The target is a zinc finger CGNR domain-containing protein from Xanthomonadales: MDALNLDPGSYGGTYKLVGGRPSLDFINTVSWPETEREHDWLSSAENAKRWFAAVGLPFPRSKEVDLSALHATRRMLASALRPLAHGEQATASAIATIGKAAGHAYQARLIDPQTLTWHWPAPRSATEALSPILLDAAELLTSGTHERLRFCPSCDWLFEDQTRNGQRRWCDMADCGSRDKSRRYYQRSKH

The starting design is a 64-residue minibinder: MPELTKEELTPKERDGYRGIAEELVDDGADREDAFELGRRNIYKRYRLALLQLFAEVEAERRAQ

Co-folded model of the target and the binder:
Amino acid sequence: MDALNLDPGSYGGTYKLVGGRPSLDFINTVSWPETEREHDWLSSAENAKRWFAAVGLPFPRSKEVDLSALHATRRMLASALRPLAHGEQATASAIATIGKAAGHAYQARLIDPQTLTWHWPAPRSATEALSPILLDAAELLTSGTHERLRFCPSCDWLFEDQTRNGQRRWCDMADCGSRDKSRRYYQRSKH
Amino acid sequence: MPELTKEELTPKERDGYRGIAEELVDDGADREDAFELGRRNIYKRYRLALLQLFAEVEAERRAQ
């Protein structure tokens, strides 16, 4: 999987779509959450525009986008889904909040009269742009696939394990897991 | 926050950190390599459990 062309600022790492679905990729727009290494990939409107385009979702054309709505929703989704990825219970309150938000998101979807398919209208705000992500989170919770919801043991990014035998253990980021140990081990093995 | 032991991990957490431990052992890493990986790339609360799982996997591989 290739890194997205997002402006990292001074951060030395990369961002990839490794979650397996939009709601998880959205939660993963923070690298190293809750540490001194934390980096927010959605700290600019330009990065937000690029991220939404990369996941195939519409985003407001306006220059004035309320990024705080993206950040608040990302935190809400993480508070519900991260415990489940760790094998814990999500609170009834967190689950209810997702359910209510998804209900509102579902109302925003329109039937195209020409194709007779669902579509998302052009969003006028960050809140409206989040509707497909909220619906995806509710689908994850309700479809039985939450058993395959995993966390990366290195960086705590979330992903859905889509392998037949449940063997995926890493988010597949270049700076996670065995890549760093392989470089260190290789140097030592020369002696 | 106190670091978790391997027995205090949930099953999903244990599977994840054991997977790291297995990769380290199978690549020929030693305990210092596991400690450094923990210090660089693992949340503090899981570092002790990783080292314990590394030792467990080391012992299993030597018995094979």
């Amino acid at each position: 999987m290739d890194a997205l062309n997002l402006d990292p600022g001074s951060y030395g790492g990369t961002y990839k779509l490794v979650g397996g679905r939009p709601s998880l990729d959205f939660i993963n727009t923070v690298s190293w959450p809750e540490t001194e290494r934390e980096h927010d990939w959605l700290s600019s409107a330009e990065n937000a525009k690029r991220w939404f385009a990369a996941v195939g979702l519409p985003f407001p054309r306006s220059k004035e986008v309320d990024l705080s709505a993206l950040h608040a929703t990302r935190r809400m989704l993480a508070s519900a889904l991260r415990p489940l990825a760790h094998g814990e219970q999500a609170t009834a309150s967190a689950i209810a909040t997702i359910g209510k938000a998804a209900g509102h998101a579902y109302q925003a979807r329109l039937i195209d009269p020409q194709t007779l398919t669902w579509h998302w209208p052009a969003p006028r705000s960050a809140t409206e742009a989040l509707s497909p992500i909220l619906l995806d989170a509710a689908e994850l919770l309700t479809s039985g696939t939450h058993e395959r919801l995993r966390f990366c043991p290195s960086c705590d990014w979330l992903f859905e394990d889509q392998t037949r035998n449940g063997q995926r253990r890493w988010c597949d980021m270049a700076d996670c897991g065995s890549r760093d140990k392989s470089r260190r081990y290789y140097q030592r093995s020369k002696h | 926050m106190p670091e978790l032991t391997k027995e205090e991990l949930t099953p999903k957490e244990r599977d994840g950190y054991r997977g790291i431990a297995e990769e380290l052992v199978d690549d020929g890493a030693d305990r210092e390599d596991a400690f450094e990986l923990g210090r660089r790339n693992i949340y503090k609360r899981y570092r002790l459990a990783l080292l314990q799982l590394f030792a467990e996997v080391e012992a299993e591989r030597r018995a094979q």

The site is made mostly of target loops, including Trp32 to Arg37, Pro153 to Cys155, Arg169 and Trp170, and part of the stretch from Ser178 to Tyr186. A strand supplies Phe151, and a helix ends at His86, followed by Gly87 and Glu88. The binder meets this surface with three helices and their adjoining loops.

All structures here are computed rather than measured, as is every verdict on how a mutation affects binding. Each round makes one mutation in the template, meaning the best design so far.

Round 1 tries Y43P in the loop between the binder's second and third helices. Tyr43 hydrogen-bonds to the backbone of target Pro33 and rests against Thr35, Cys155 and Asp156. Predicted affinity increases sharply, and this variant becomes the template. Pro43 keeps the contact with Asp156 but gives up the tyrosine's others, while binder Asn41 now meets target Trp32 and Arg37. Some polar contacts along the first helix disappear. Proline may stiffen the loop in a useful shape, and its smaller size may let its neighbours settle against the target.

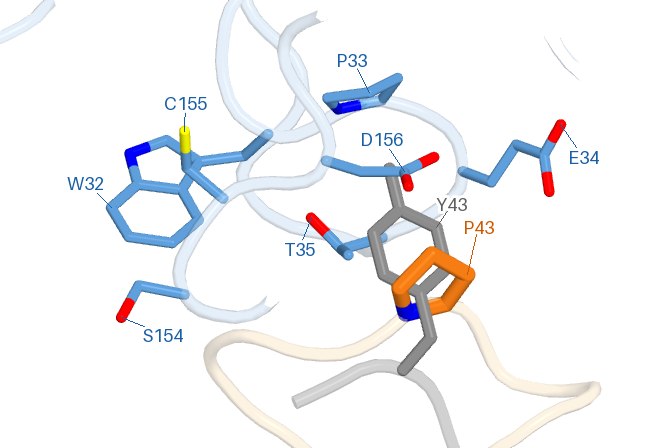
Y43P, with the old side chain in gray, the new one in orange, and target residues including Pro33, Thr35 and Asp156 in blue. Dashes in these pictures mark polar contacts in a single prediction; the text counts only contacts that most of the models share.

In round 2, N41R replaces the second-helix asparagine that lies against target Trp32 and hydrogen-bonds to Arg37. The mutation is expected to hurt binding, so the template stands. Arginine still reaches Trp32, but it trades the hydrogen bond for a positive charge beside the positive Arg37, probably a poor exchange.

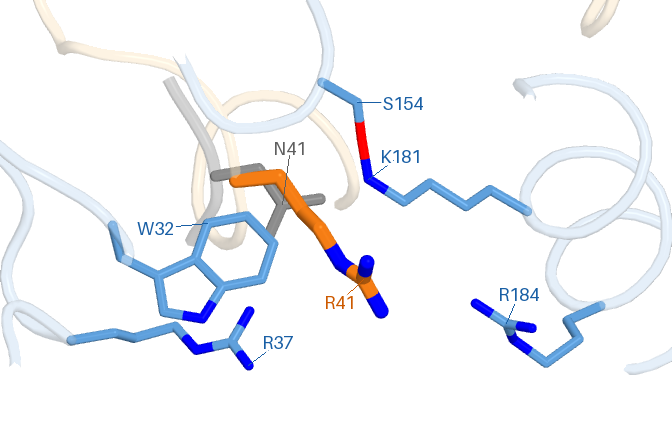
N41R, shown with target residues including Trp32 and Arg37.

Round 3 tests D27L in the first helix, where Asp27 has no consistent contact with the target. Predicted affinity is about the same, and the mutation is not kept. Leucine lies against target Arg183 and Tyr186, and binder Glu23 picks up contacts with target Arg179 and Ser182. Touching more of the target does not necessarily make a better design.

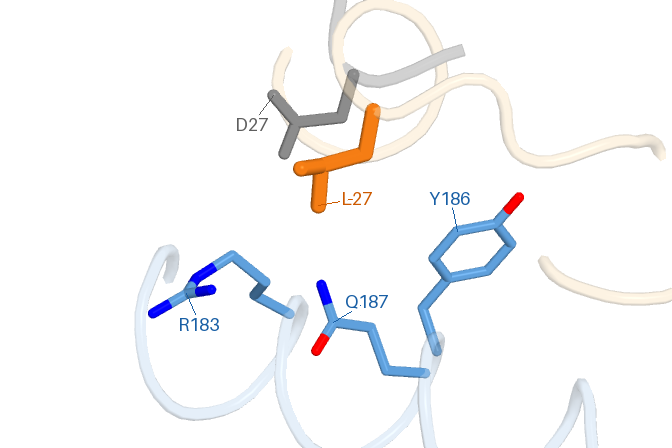
D27L beside target Arg183, Tyr186 and Gln187.

Round 4 brings T10N to the loop before the first helix. Thr10 hydrogen-bonds to the backbone of target His86 and fits against Gly87. The result is a large decrease in predicted affinity, and threonine stays. Asparagine preserves the hydrogen bond but loses the fit against Gly87, which suggests that its longer, flat amide sits poorly this close to the target backbone.

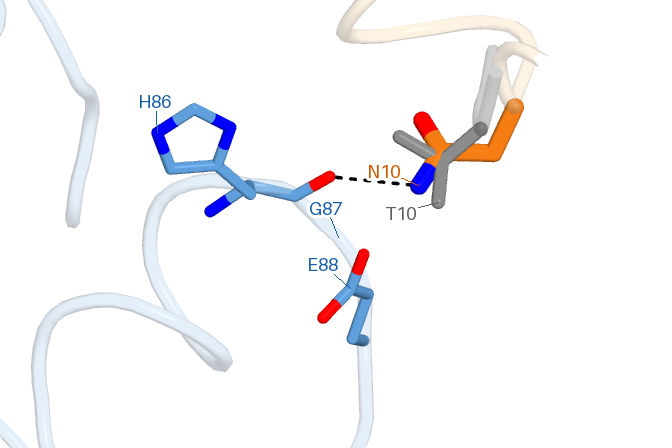
T10N with target His86, Gly87 and Glu88.

R39F, in round 5, replaces a second-helix arginine that forms a salt bridge with target Glu36. Predicted binding hardly moves, and the template is unchanged. Phenylalanine finds no lasting partner, and the bridge between binder Arg45 and target Glu88 also goes. These charge pairs seem dispensable here, perhaps because water competes well for them.

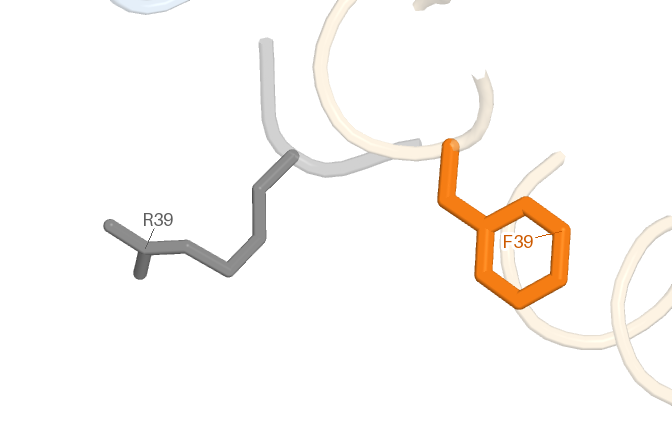
R39F, with the old binder laid onto the new pose and no target residue near enough to draw.

Round 6 makes D15N in the first helix, where Asp15 forms a salt bridge with target Arg169. This is expected to hurt binding badly, and it is set aside. Asparagine has nearly the same shape as aspartate, yet it holds no steady contact with the target. The negative charge is therefore the likely requirement at this position.

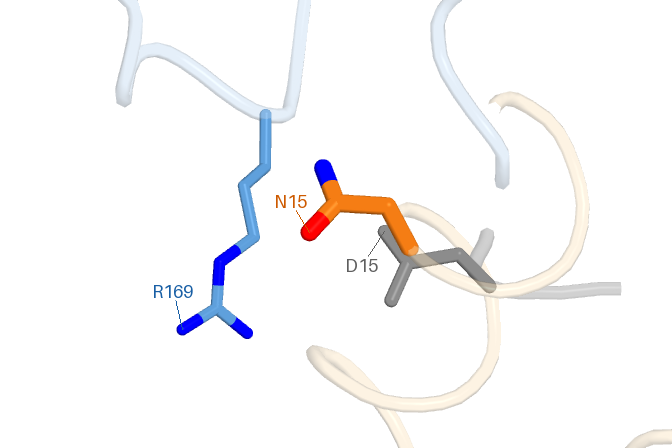
D15N and target Arg169.

In round 7, I20V shortens a first-helix side chain that nestles against target Pro153 and Trp170. Predicted affinity increases, and Val20 joins Pro43 in the template. Valine touches the same residues, while the bridge from binder Arg45 to target Glu88 drops out. The smaller hydrophobic group may fit more comfortably against these rings, though the contacts alone do not explain the gain.

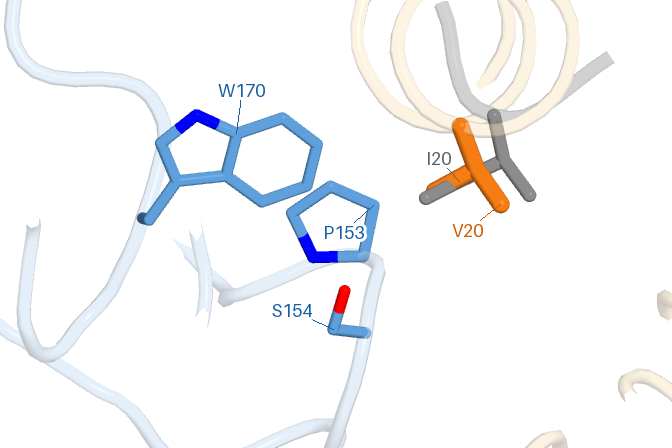
I20V with target Pro153, Ser154 and Trp170.

Round 8 returns to binder Asn41, the partner of target Trp32 and Arg37, with N41L. Predicted affinity decreases steeply, so asparagine remains. Leucine keeps the contact with Trp32, but its side chain cannot hydrogen-bond to Arg37, and binder Pro43 loses touch with target Glu34. New polar contacts from binder Lys12 and Glu22 do not make up the difference. Since arginine and leucine both forfeit the bond to Arg37, that bond is probably much of what asparagine offers.

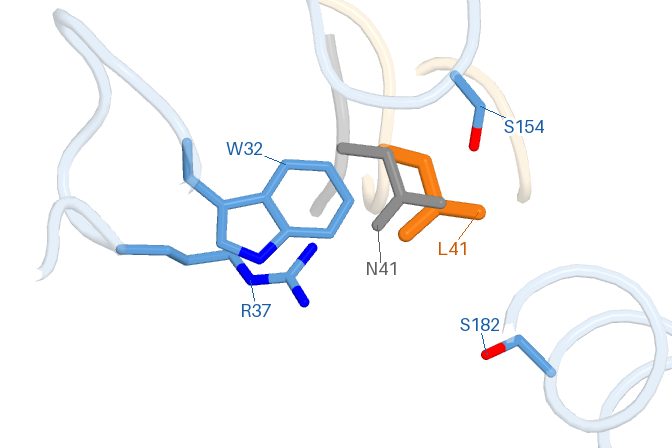
N41L among target Trp32, Arg37, Ser154 and Ser182.

Round 9 applies E36L to the binder's own Glu36, a second-helix residue that only grazes target Tyr185. The mutation is expected to hurt a great deal and is not carried forward. Leucine makes no stable target contact. As in the previous round, binder Pro43 parts from target Glu34 while binder Lys12 and Glu22 gain polar contacts. These shifts do not readily explain so large a loss, although a greasy side chain may be unwelcome at a position that could face water.

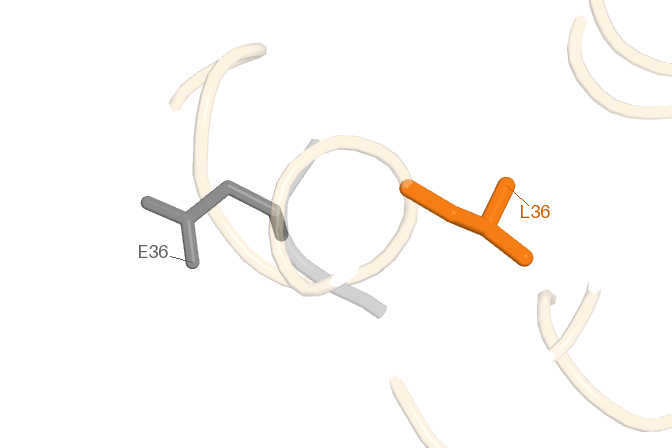
E36L, with the old binder overlaid on the new pose and no target residue within drawing range.

Round 10 tries E13Q in the first helix. Glu13 hydrogen-bonds to target His86 and leans on His86 and Phe151, with the negatively charged Glu88 nearby. An increase in predicted affinity brings Gln13 into the template. Glutamine retains the contacts with His86 and Phe151 and adds a hydrogen bond to Glu88, which also regains its salt bridge with binder Arg45. The neutral amide probably helps by turning a repulsion into an attraction with little change of shape.

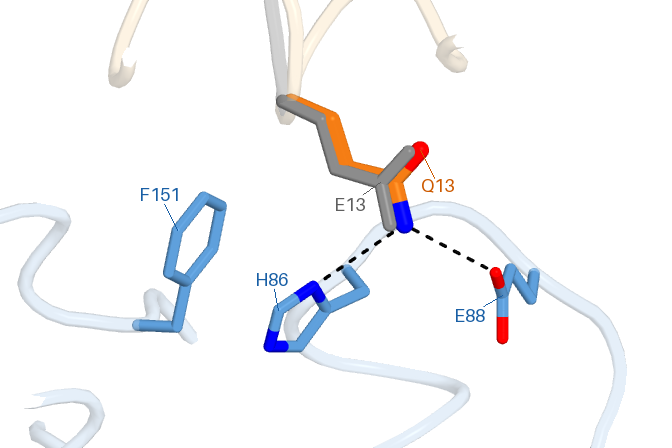
E13Q with target His86, Glu88 and Phe151.

In round 11, E23Y changes a first-helix glutamate that rests on target Trp170 and hydrogen-bonds to Ser178. Predicted affinity decreases, and the template keeps Glu23. Tyrosine leaves those partners for target Lys181, and binder Asp27 loses the contact it now has with target Tyr186. The bulky ring seems unable to take over glutamate's place beside Trp170.

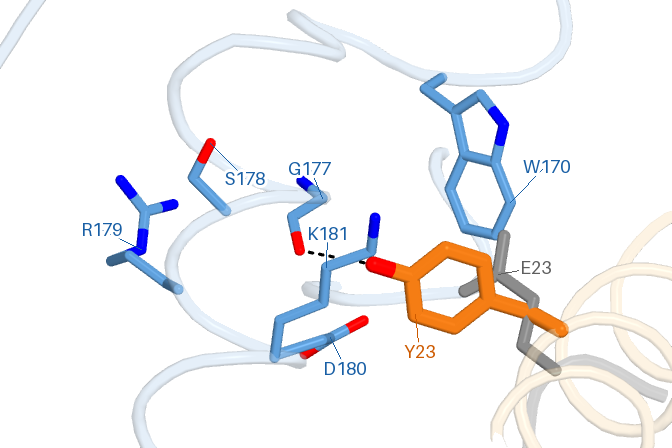
E23Y near target residues including Trp170, Ser178 and Lys181.

Round 12 makes T10R, again replacing the threonine that bonds to the backbone of target His86 and sits against Gly87. It is expected to hurt binding and is dropped. Arginine bonds to the backbone of Gly87 instead and lies along Glu88. Like asparagine, it gives up the close packing on Gly87, and reaching an acidic neighbour apparently does not compensate.

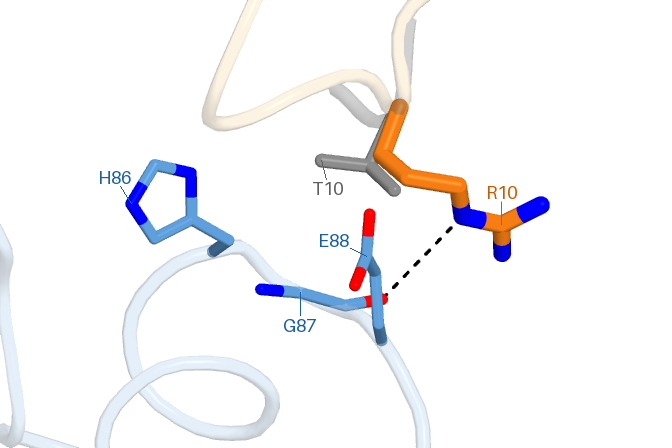
T10R beside target His86, Gly87 and Glu88.

With P43S, round 13 revisits the binder loop, where Pro43 touches target Glu34 and Asp156. Predicted affinity decreases, leaving proline in place. Serine only brushes Glu34, binder Ile42 comes away from target Ser154, and binder Asp27 loses target Tyr186. Being smaller than tyrosine is evidently not the whole story, and proline's ring probably adds both rigidity and a surface to pack against.

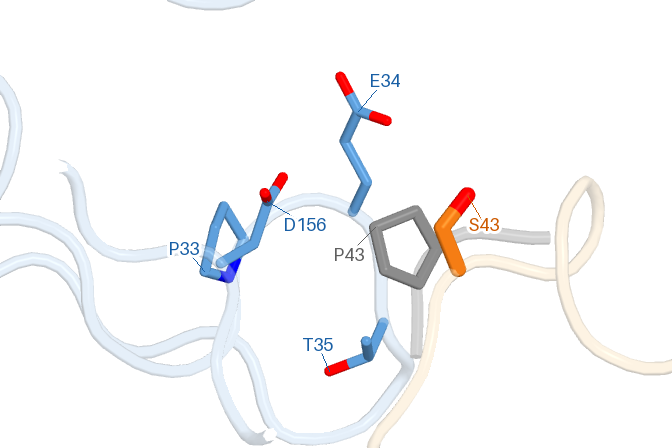
P43S with target Pro33, Glu34, Thr35 and Asp156.

Round 14 tests T10S at the binder threonine next to target His86 and Gly87. Predicted affinity holds roughly steady, and the template retains threonine. Serine reproduces the backbone hydrogen bond and the packing on Gly87. Taken with the other substitutions here, this suggests that a short side chain with a hydroxyl matters, while threonine's methyl group is optional.

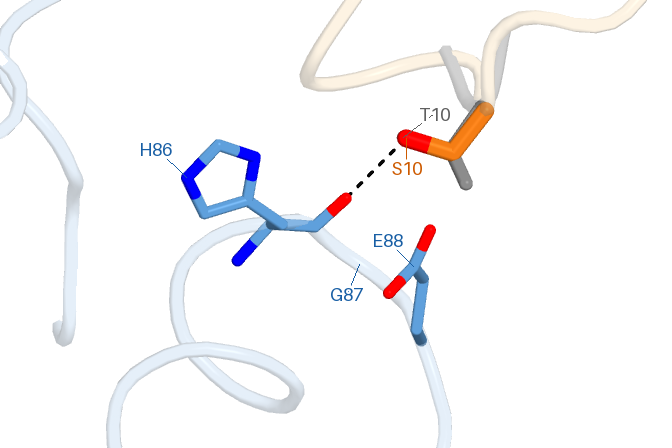
T10S alongside target His86, Gly87 and Glu88.

In round 15, I42K alters a binder loop residue that rests against target Ser154. The mutation is expected to make little difference, so Ile42 stays. Lysine hydrogen-bonds to the backbone of target Pro153 and Ser154, while binder Pro43 and Asp27 lose their respective contacts with target Asp156 and Tyr186. The gains and losses may simply cancel.

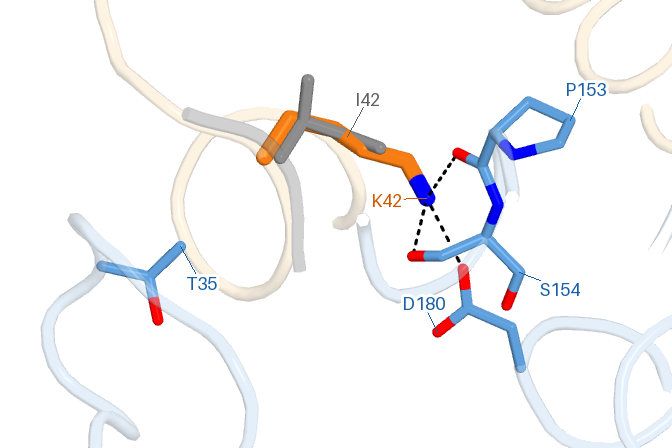
I42K with target Thr35, Pro153, Ser154 and Asp180.

Round 16 tries R39G in the second helix, where the template's Arg39 now makes only glancing contact with target Glu36. Predicted affinity decreases greatly, and the mutation is not adopted. The binder shifts on the target, with the Gly39 backbone bonding to target Arg37 and binder Lys12 and Asp15 making new contacts with target Arg150. Because phenylalanine is tolerated here in an earlier template, the missing charge is an unlikely cause. Glycine's flexibility more plausibly unsettles the helix.

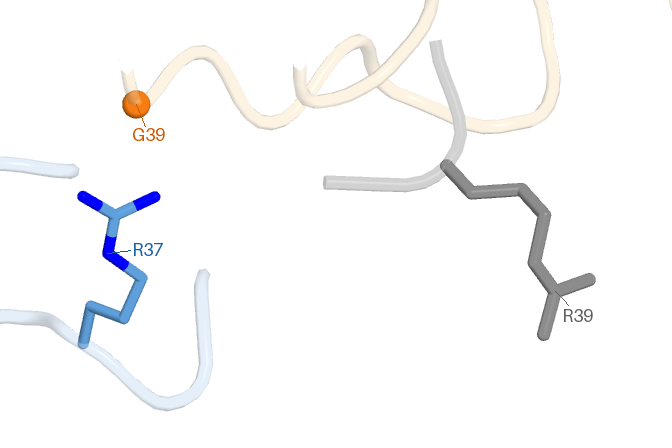
R39G and target Arg37, with the old binder laid onto the new pose.

The best design overall carries Y43P, I20V and E13Q. Its predicted affinity is far higher than that of the start, and its interface is modelled with confidence.

Its sequence is: MPELTKEELTPKQRDGYRGVAEELVDDGADREDAFELGRRNIPKRYRLALLQLFAEVEAERRAQ

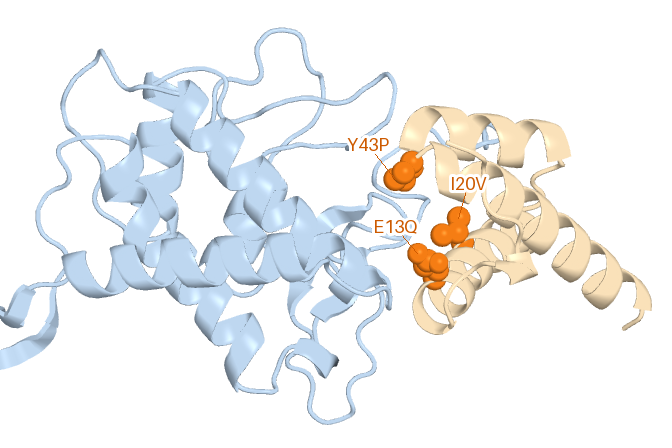
The whole final complex, with the target in pale blue, the binder in pale orange and the side chains that differ from the start as orange spheres.

In and just before the binder's first helix, the predictions favor a short hydroxyl side chain at position 10 against target His86 and Gly87, a neutral amide at 13 beside target Glu88, and a negative charge at 15 for target Arg169. They prefer compact, hydrophobic valine at 20 against target Pro153 and Trp170, and glutamate over tyrosine at 23. Further along, they favor asparagine at 41, which can both touch target Trp32 and bond to Arg37, and proline in the loop at 43. Binder Tyr17 and Tyr46 also lie in the interface, against target Phe151 and His86 respectively, but their importance is untested.

Binder positions 27, 39 and 42 each accept a very different side chain with little predicted change. The choices the predictions count against are longer side chains at 10, an acid at 13, loss of the charge at 15, arginine or leucine at 41, and tyrosine or serine at 43. They also disfavor leucine at 36 and glycine at 39 in the second helix, even though the residues these would replace scarcely reach the target.